The target is GldC, a gliding motility protein from Chitinophaga. The site of interest is a stretch of β-strand and the loops beside it, and the binder is a 92-residue miniprotein.

Target sequence: MAKTSTIQIKVGLDDQRVPESIEWNATDTAQERMNKAKAMMVAFWDAQEKTALRIDLWTKDMMVDEMAEFFFQSMMTMADTFKRATQSTPYVSQADDIRDFAREFSRKFIETQKKEEQQK

Starting binder: GPPFLIISFEKEGEALFVAASAEGDKIVLRVFVLDKEGNISEKLKAELTNEQFDAAIKKTLELYTKKPREAAKEIAEFLKEKGVKILKIFNN

Predicted structure:
């Protein structure tokens, strides 16, 4: 029998079916402890269809600044993954393009946030 | 309100976005296609009950192998068969 590993994601919904909790773990057996999250981004690459299916979901208590930080960290780790996946190829430098974009994204978010605070 | 769920995929240079938001005690589903030139067009807007929402999401996830415009059409047809209150359908 082939060995498998399981990732479990449980989404708690309120009465209006809006996510209010996200719990997850990675285990072959049931464990009492689940990790908690306020947001998730999942992507699946279907090589036959050449399609990336994405599921983005977040709980109702996710804050805007938390979302911005989540996007920033997600872009930075995607850059690291791309660098590792393309090591020893001419494409490896494009990881830096992703990092540069992520830093610009964060800089602009902070600048906009400061302007909103000053207008009060 | 803002969406709480987005399902999206890209095929042959076009993309489908299916977004869900809460509006009072209803769920509003909106379906968009992004074309090769970067233009976004809304294909469908509908009000869903909780049961209809579950069915709509399941259907959407089955369609990621289709071209975005075909998927949008199939979602609209599926929702009509379910008796969904459709607020707007946008034809191409």
């Amino acid at each position: 029998m082939a060995k498998t590993s399981t990732i479990q994601i449980k989404v708690g919904l309120d009465d209006q079916r809006v996510p209010e909790s996200i719990e997850w773990n990675a285990t072959d057996t049931a464990q009492e402890r689940m990790n908690k999250a306020k947001a998730m981004m999942v992507a699946f690459w279907d090589a036959q269809e050449k399609t990336a299916l994405r599921i983005d979901l977040w709980t109702k208590d996710m804050m805007v600044d938390e979302m911005a930080e989540f996007f920033f960290q997600s872009m930075m780790t995607m850059a690291d993954t791309f660098k590792r996946a393309t090591q020893s190829t001419p494409y490896v430098s494009q990881a830096d393009d992703i990092r540069d974009f992520a830093r610009e994204f964060s800089r602009k978010f902070i600048e906009t946030q400061k302007k909103e605070e000053q207008q009060k | 309100g803002p969406p709480f769920l987005i399902i999206s995929f890209e095929k042959e240079g076009e993309a489908l976005f299916v977004a869900a938001s809460a509006e009072g005690d209803k769920i509003v589903l909106r379906v968009f296609v992004l074309d090769k030139e970067g233009n976004i067009s809304e294909k469908l807007k509908a009000e869903l009950t909780n049961e209809q929402f579950d069915a709509a999401i399941k259907k959407t996830l089955e369609l990621y192998t289709k071209k975005p415009r075909e998927a949008a059409k199939e979602i609209a047809e599926f929702l009509k068969e379910k008796g969904v209150k459709i607020l707007k359908i946008f034809n191409n």

All structures and outcomes here are computed, so each verdict on binding rests on a model and not on an experiment. Each variant is made from the working design, the best so far, and compared with it. At first this is the starting binder, which the model cannot place on the target with confidence.

When introduced together into this binder, L5→E, K11→R and L61→V are predicted to impair binding. The first two lie in the binder's first strand and the third in its first helix. Two leucines give up hydrophobic surface, while position 11 stays positive. Neither design docks convincingly, so contacts cannot explain the loss, and the edits are dropped.

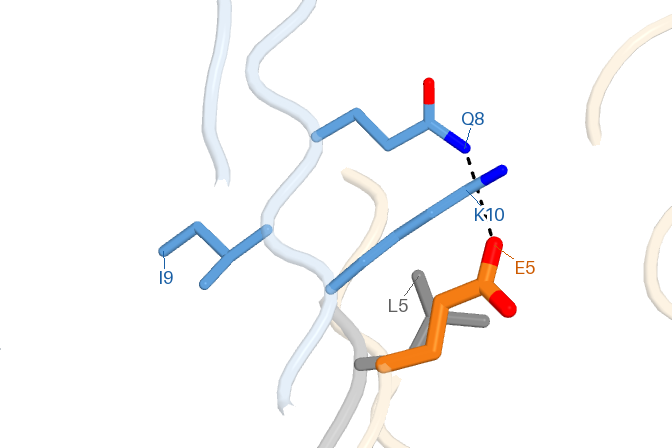
L5→E near target Q8, I9 and K10, with the old binder laid onto the new pose; old side chains are gray, new ones orange and target residues blue. The close-ups each come from a single predicted structure, whose polar contacts are dashed; the text goes by what most predictions agree on, which may be fewer bonds.

Predicted binding after F9→L, E10→I and K11→E is weaker. These neighbors in the first strand lose an aromatic ring, exchange an acid for a hydrophobe and reverse a charge. The placement remains uncertain and no edit can be singled out. None is kept.

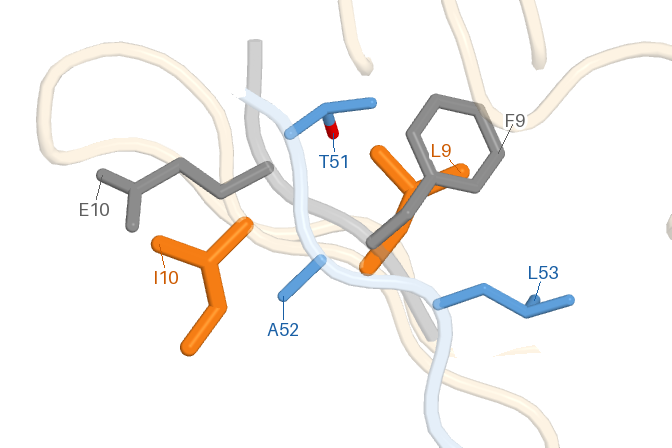
F9→L and E10→I, with target T51, A52 and L53.

For the S8→Q variant, the interface is predicted to bind worse. The edit lengthens a small polar side chain in the first strand. There is no reliable complex to show why this matters, and serine stays.

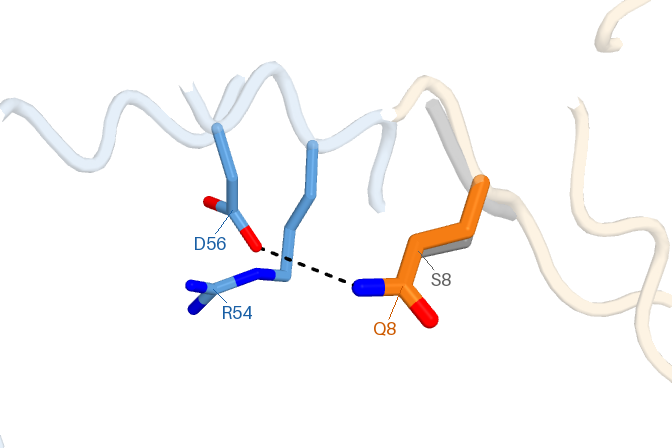
S8→Q, with target R54 and D56.

The D54→S change is about neutral for predicted binding. It removes a negative charge from the binder's helix, but a tie between two poorly docked designs says little about what that charge could do in a settled interface. Aspartate remains.

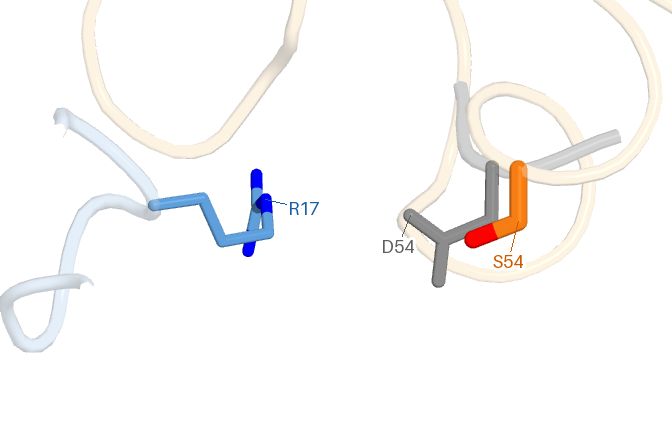
Binder edit D54→S, with target R17.

Introduced as a set, F4→P, A22→L and Y64→N are expected to impair binding. They remove aromatic rings from the first strand and a loop, and enlarge a side chain in the second strand. Proline also lacks the backbone NH used in strand pairing, although without a trustworthy pose this is only a possible cause. The set is discarded.

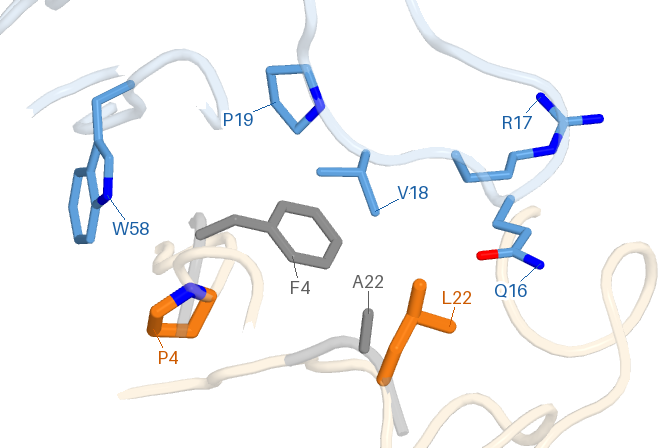
F4→P and A22→L, with target Q16, R17, V18, P19 and W58.

Computed binding after E10→M is stronger. The model now places the binder with confidence, its first strand running along the target's strand. M10 itself only grazes target K50, T51 and A52, so its contacts hardly explain the gain. An uncharged side chain may simply be easier to accommodate here than glutamate. Isoleucine at this position was part of a losing variant, but came with other edits. E10→M enters the working design.

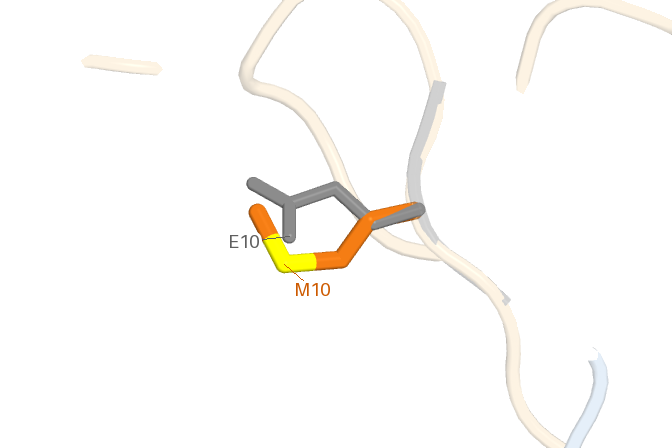
E10→M, with no target residue close enough to be drawn.

For the I7→V variant, the modelled interface binds worse. Binder I7, in the first strand, lightly brushes target L53, R54 and I55. Valine, shorter by one carbon, still reaches L53 and R54 but no longer I55. Even this marginal hydrophobic contact may be useful, or isoleucine may better support the binder's fold. I7 is retained.

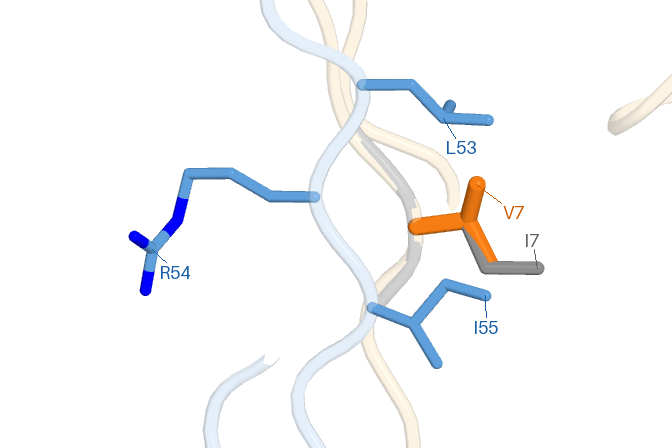
I7→V, with target L53, R54 and I55.

The K11→A change is predicted to hurt binding. Binder K11 forms a salt bridge with E49, in a target loop, and a hydrogen bond to that residue's backbone. Alanine can do neither, and the model loses confidence in the whole pose. The lysine appears to anchor this end of the strand, and it stays.

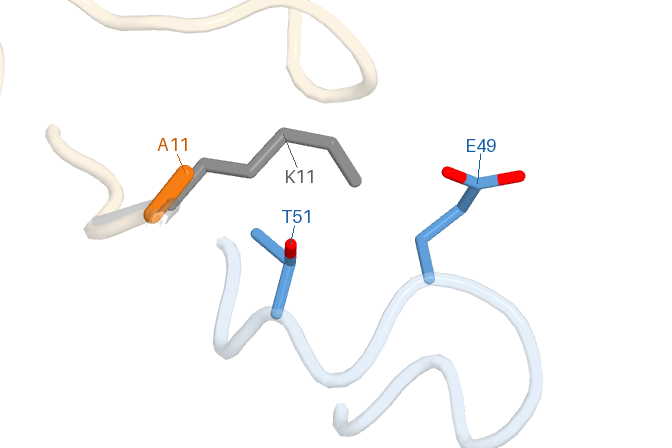
K11→A, with target E49 and T51.

In the same working design, K11→E is predicted to impair binding severely. The links to target E49 are again forfeited and the docking again becomes uncertain. Glutamate would also bring a negative charge toward an acidic residue, which plausibly explains why reversing the charge costs more than removing it. The edit is rejected.

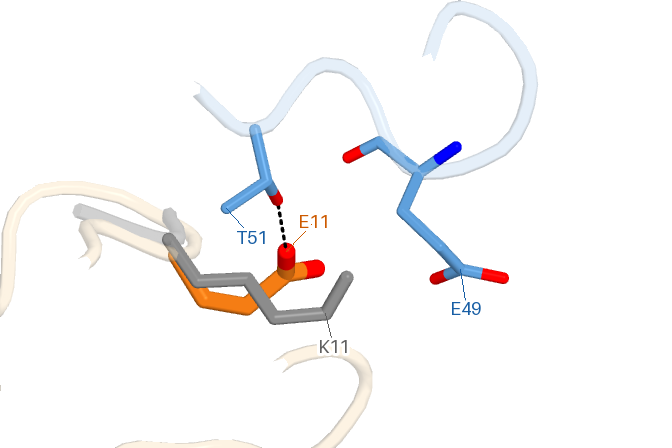
K11→E, with target E49 and T51.

Binding after F4→Y is predicted to be stronger. Near the start of the first strand, binder F4 rests against target V18 and P19 while its backbone hydrogen-bonds to that of W58. Tyrosine preserves all this, adds a hydrogen bond to the backbone of target Q16 and also lies against R17. Binder I27 comes into contact with Q16 as well. The likely advantage is that the ring still covers a nonpolar patch while its new hydroxyl finds a polar partner in the loop. Y4 is carried forward.

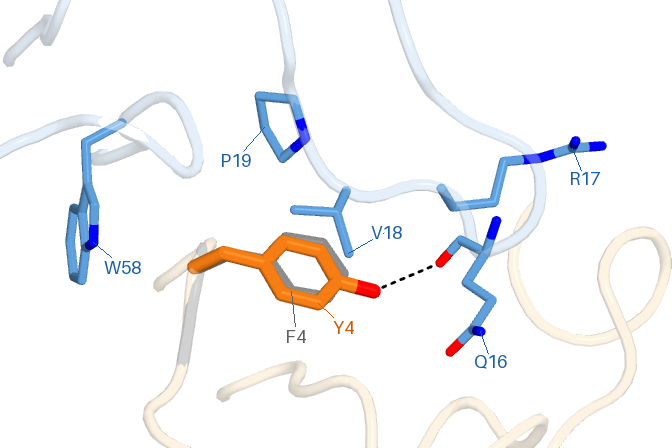
F4→Y, with target Q16, R17, V18, P19 and W58.

For the variant combining A22→V, D25→G and N50→P, the interface is computed to bind better. All three face the target loop around Q16. In the second strand, V22 leans on Q16 as alanine did. In the following loop, D25 only skims Q16, whereas G25 hydrogen-bonds to it through its backbone, and binder G24 loses such a bond. In the helix, P50 keeps the contact that asparagine had with target R17 but gives up a hydrogen bond to the backbone of D15.

These exchanges show no obvious net gain. Glycine may ease the turn and proline may steady the start of the helix, but no edit can be credited alone. All three join the working design.

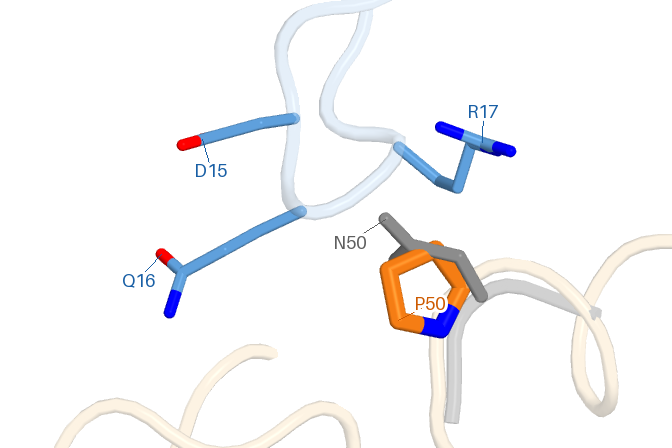
N50→P, with target D15, Q16 and R17.

The S8→Y change hurts predicted binding badly. Binder S8 pairs with target R54 through backbone hydrogen bonding. Tyrosine keeps that pairing and adds side-chain contact with R54, so the contacts do not account for the loss. Since glutamine also fared worse, the position may have little room for a larger residue. S8 is kept.

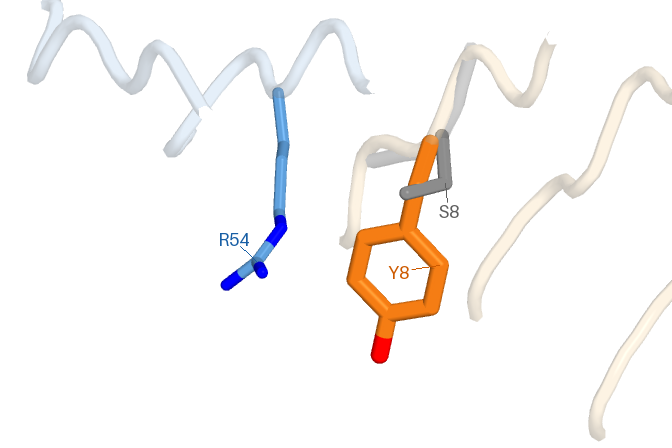
S8→Y, with target R54.

When introduced together, L5→G, F9→I and F53→H are predicted to impair binding. Binder L5 sits against target L57, and F9 against T51 and L53, whereas glycine and isoleucine make only glancing contact along the strand. In the helix, H53 still meets target R17 as phenylalanine did. Binder M10 gains a backbone hydrogen bond with target A52, but Y4 loses its hold on Q16 and R17, and binder L61 parts from target I55. Thinner hydrophobic packing is a reasonable explanation, though the blame cannot be divided. The working design is unchanged.

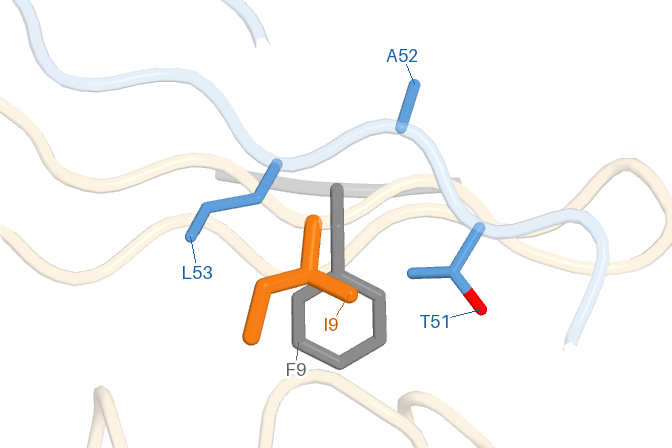
F9→I, with target T51, A52 and L53.

Modelled binding after Y64→K is weaker. From a binder loop, Y64 hydrogen-bonds to target D46 and nestles against D46, T51 and L53. Lysine retains only the L53 contact and forms no salt bridge with D46, despite its charge. Binder F9 also loses T51, and Y4 loses Q16 and R17. A broad ring with a polar tip seems to suit this mixed surface better than a flexible chain, and tyrosine stays.

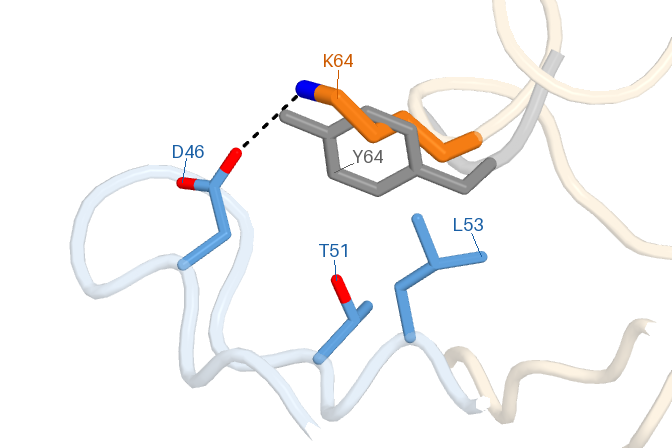
Y64→K, with target D46, T51 and L53.

For the S8→D variant, the interface is expected to bind worse. Aspartate maintains the backbone pairing and gains a salt bridge with target R54, but it also lies close to the like charge of target D56. Repulsion may offset the attraction. More generally, glutamine, tyrosine and aspartate are all larger than serine and all fare worse, which suggests that size matters here. Serine remains.

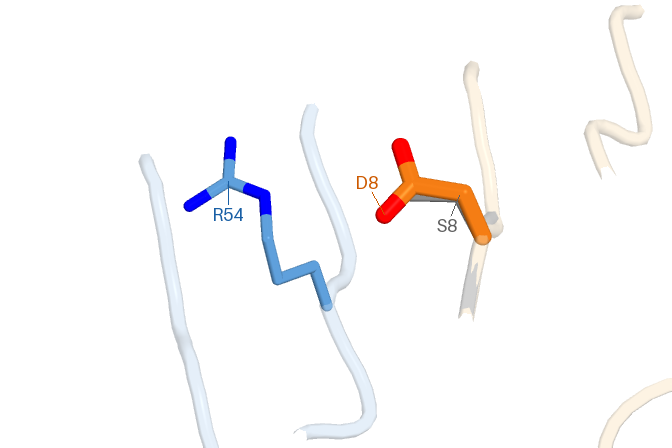
S8→D, with target R54.

The combined L5→G, F53→H and Y64→S change hurts computed binding greatly. G5 again loses the firm contact with target L57, while H53 stays against R17. S64 keeps L53 but loses D46 and T51. Binder K11 picks up contact with T51, yet F9 lets go of it, and Y4 loses its hydrogen bond to Q16. Removing large side chains at both ends of the paired strand probably undermines the interface, in keeping with the earlier loss at position 64. None of the edits is adopted.

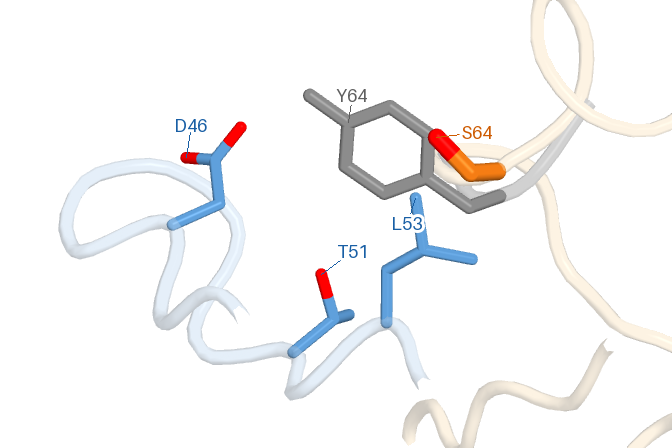
Y64→S, with target D46, T51 and L53.

When introduced into this binder, V28→I has essentially no effect on predicted binding. Neither residue, in the binder's third strand, makes lasting contact with the target, so a conservative exchange has little to alter. Valine is retained.

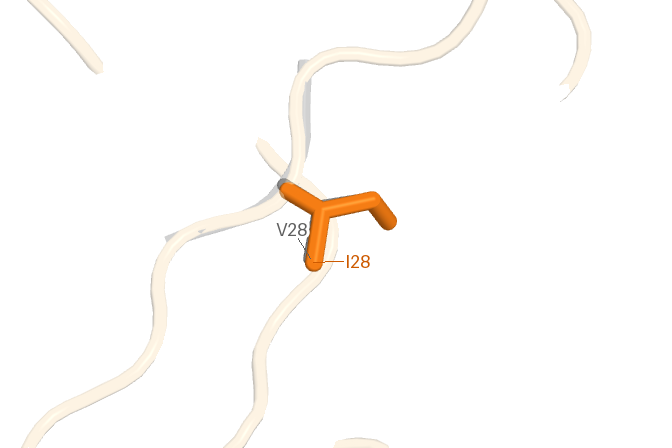
V28→I, with no target residue close enough to be drawn.

The best design overall carries F4→Y, E10→M, A22→V, D25→G and N50→P. Its interface is modelled with confidence, and it is predicted to bind far better than the starting binder.

Final binder: GPPYLIISFMKEGEALFVAASVEGGKIVLRVFVLDKEGNISEKLKAELTPEQFDAAIKKTLELYTKKPREAAKEIAEFLKEKGVKILKIFNN

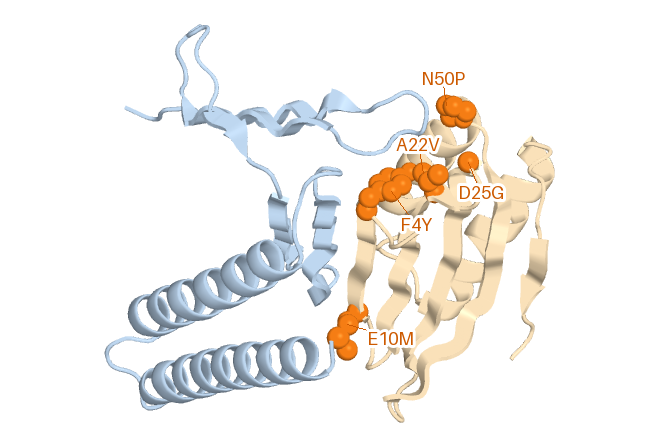
The final complex, with the target pale blue, the binder pale orange and side chains that differ from the start as orange spheres.

The predictions favor a binder that pairs a strand with the target's own, joining the backbones of binder Y4, I6 and S8 to target W58, D56 and R54. Along this strand they prefer small serine at position 8, isoleucine over valine at 7 and methionine over glutamate at 10. Large hydrophobic side chains cover the adjoining surface, with binder L5 on target L57, F9 on T51 and L53, and L61 on I55, although these were changed only in combination.

At one end, the predictions favor tyrosine at position 4, lying against target R17, V18 and P19 and hydrogen-bonding to Q16. Binder V22, G25 and I27 also meet Q16, while P50, F53 and a salt bridge from D54 engage R17. At the other end they favor lysine at 11 for target E49, which binder T65 also touches, and tyrosine at 64 for D46, T51 and L53. The changes to avoid are removing or reversing the charge at 11, giving up the ring at 64, stripping several packing residues at once, and enlarging position 8, even when that adds a contact or a salt bridge.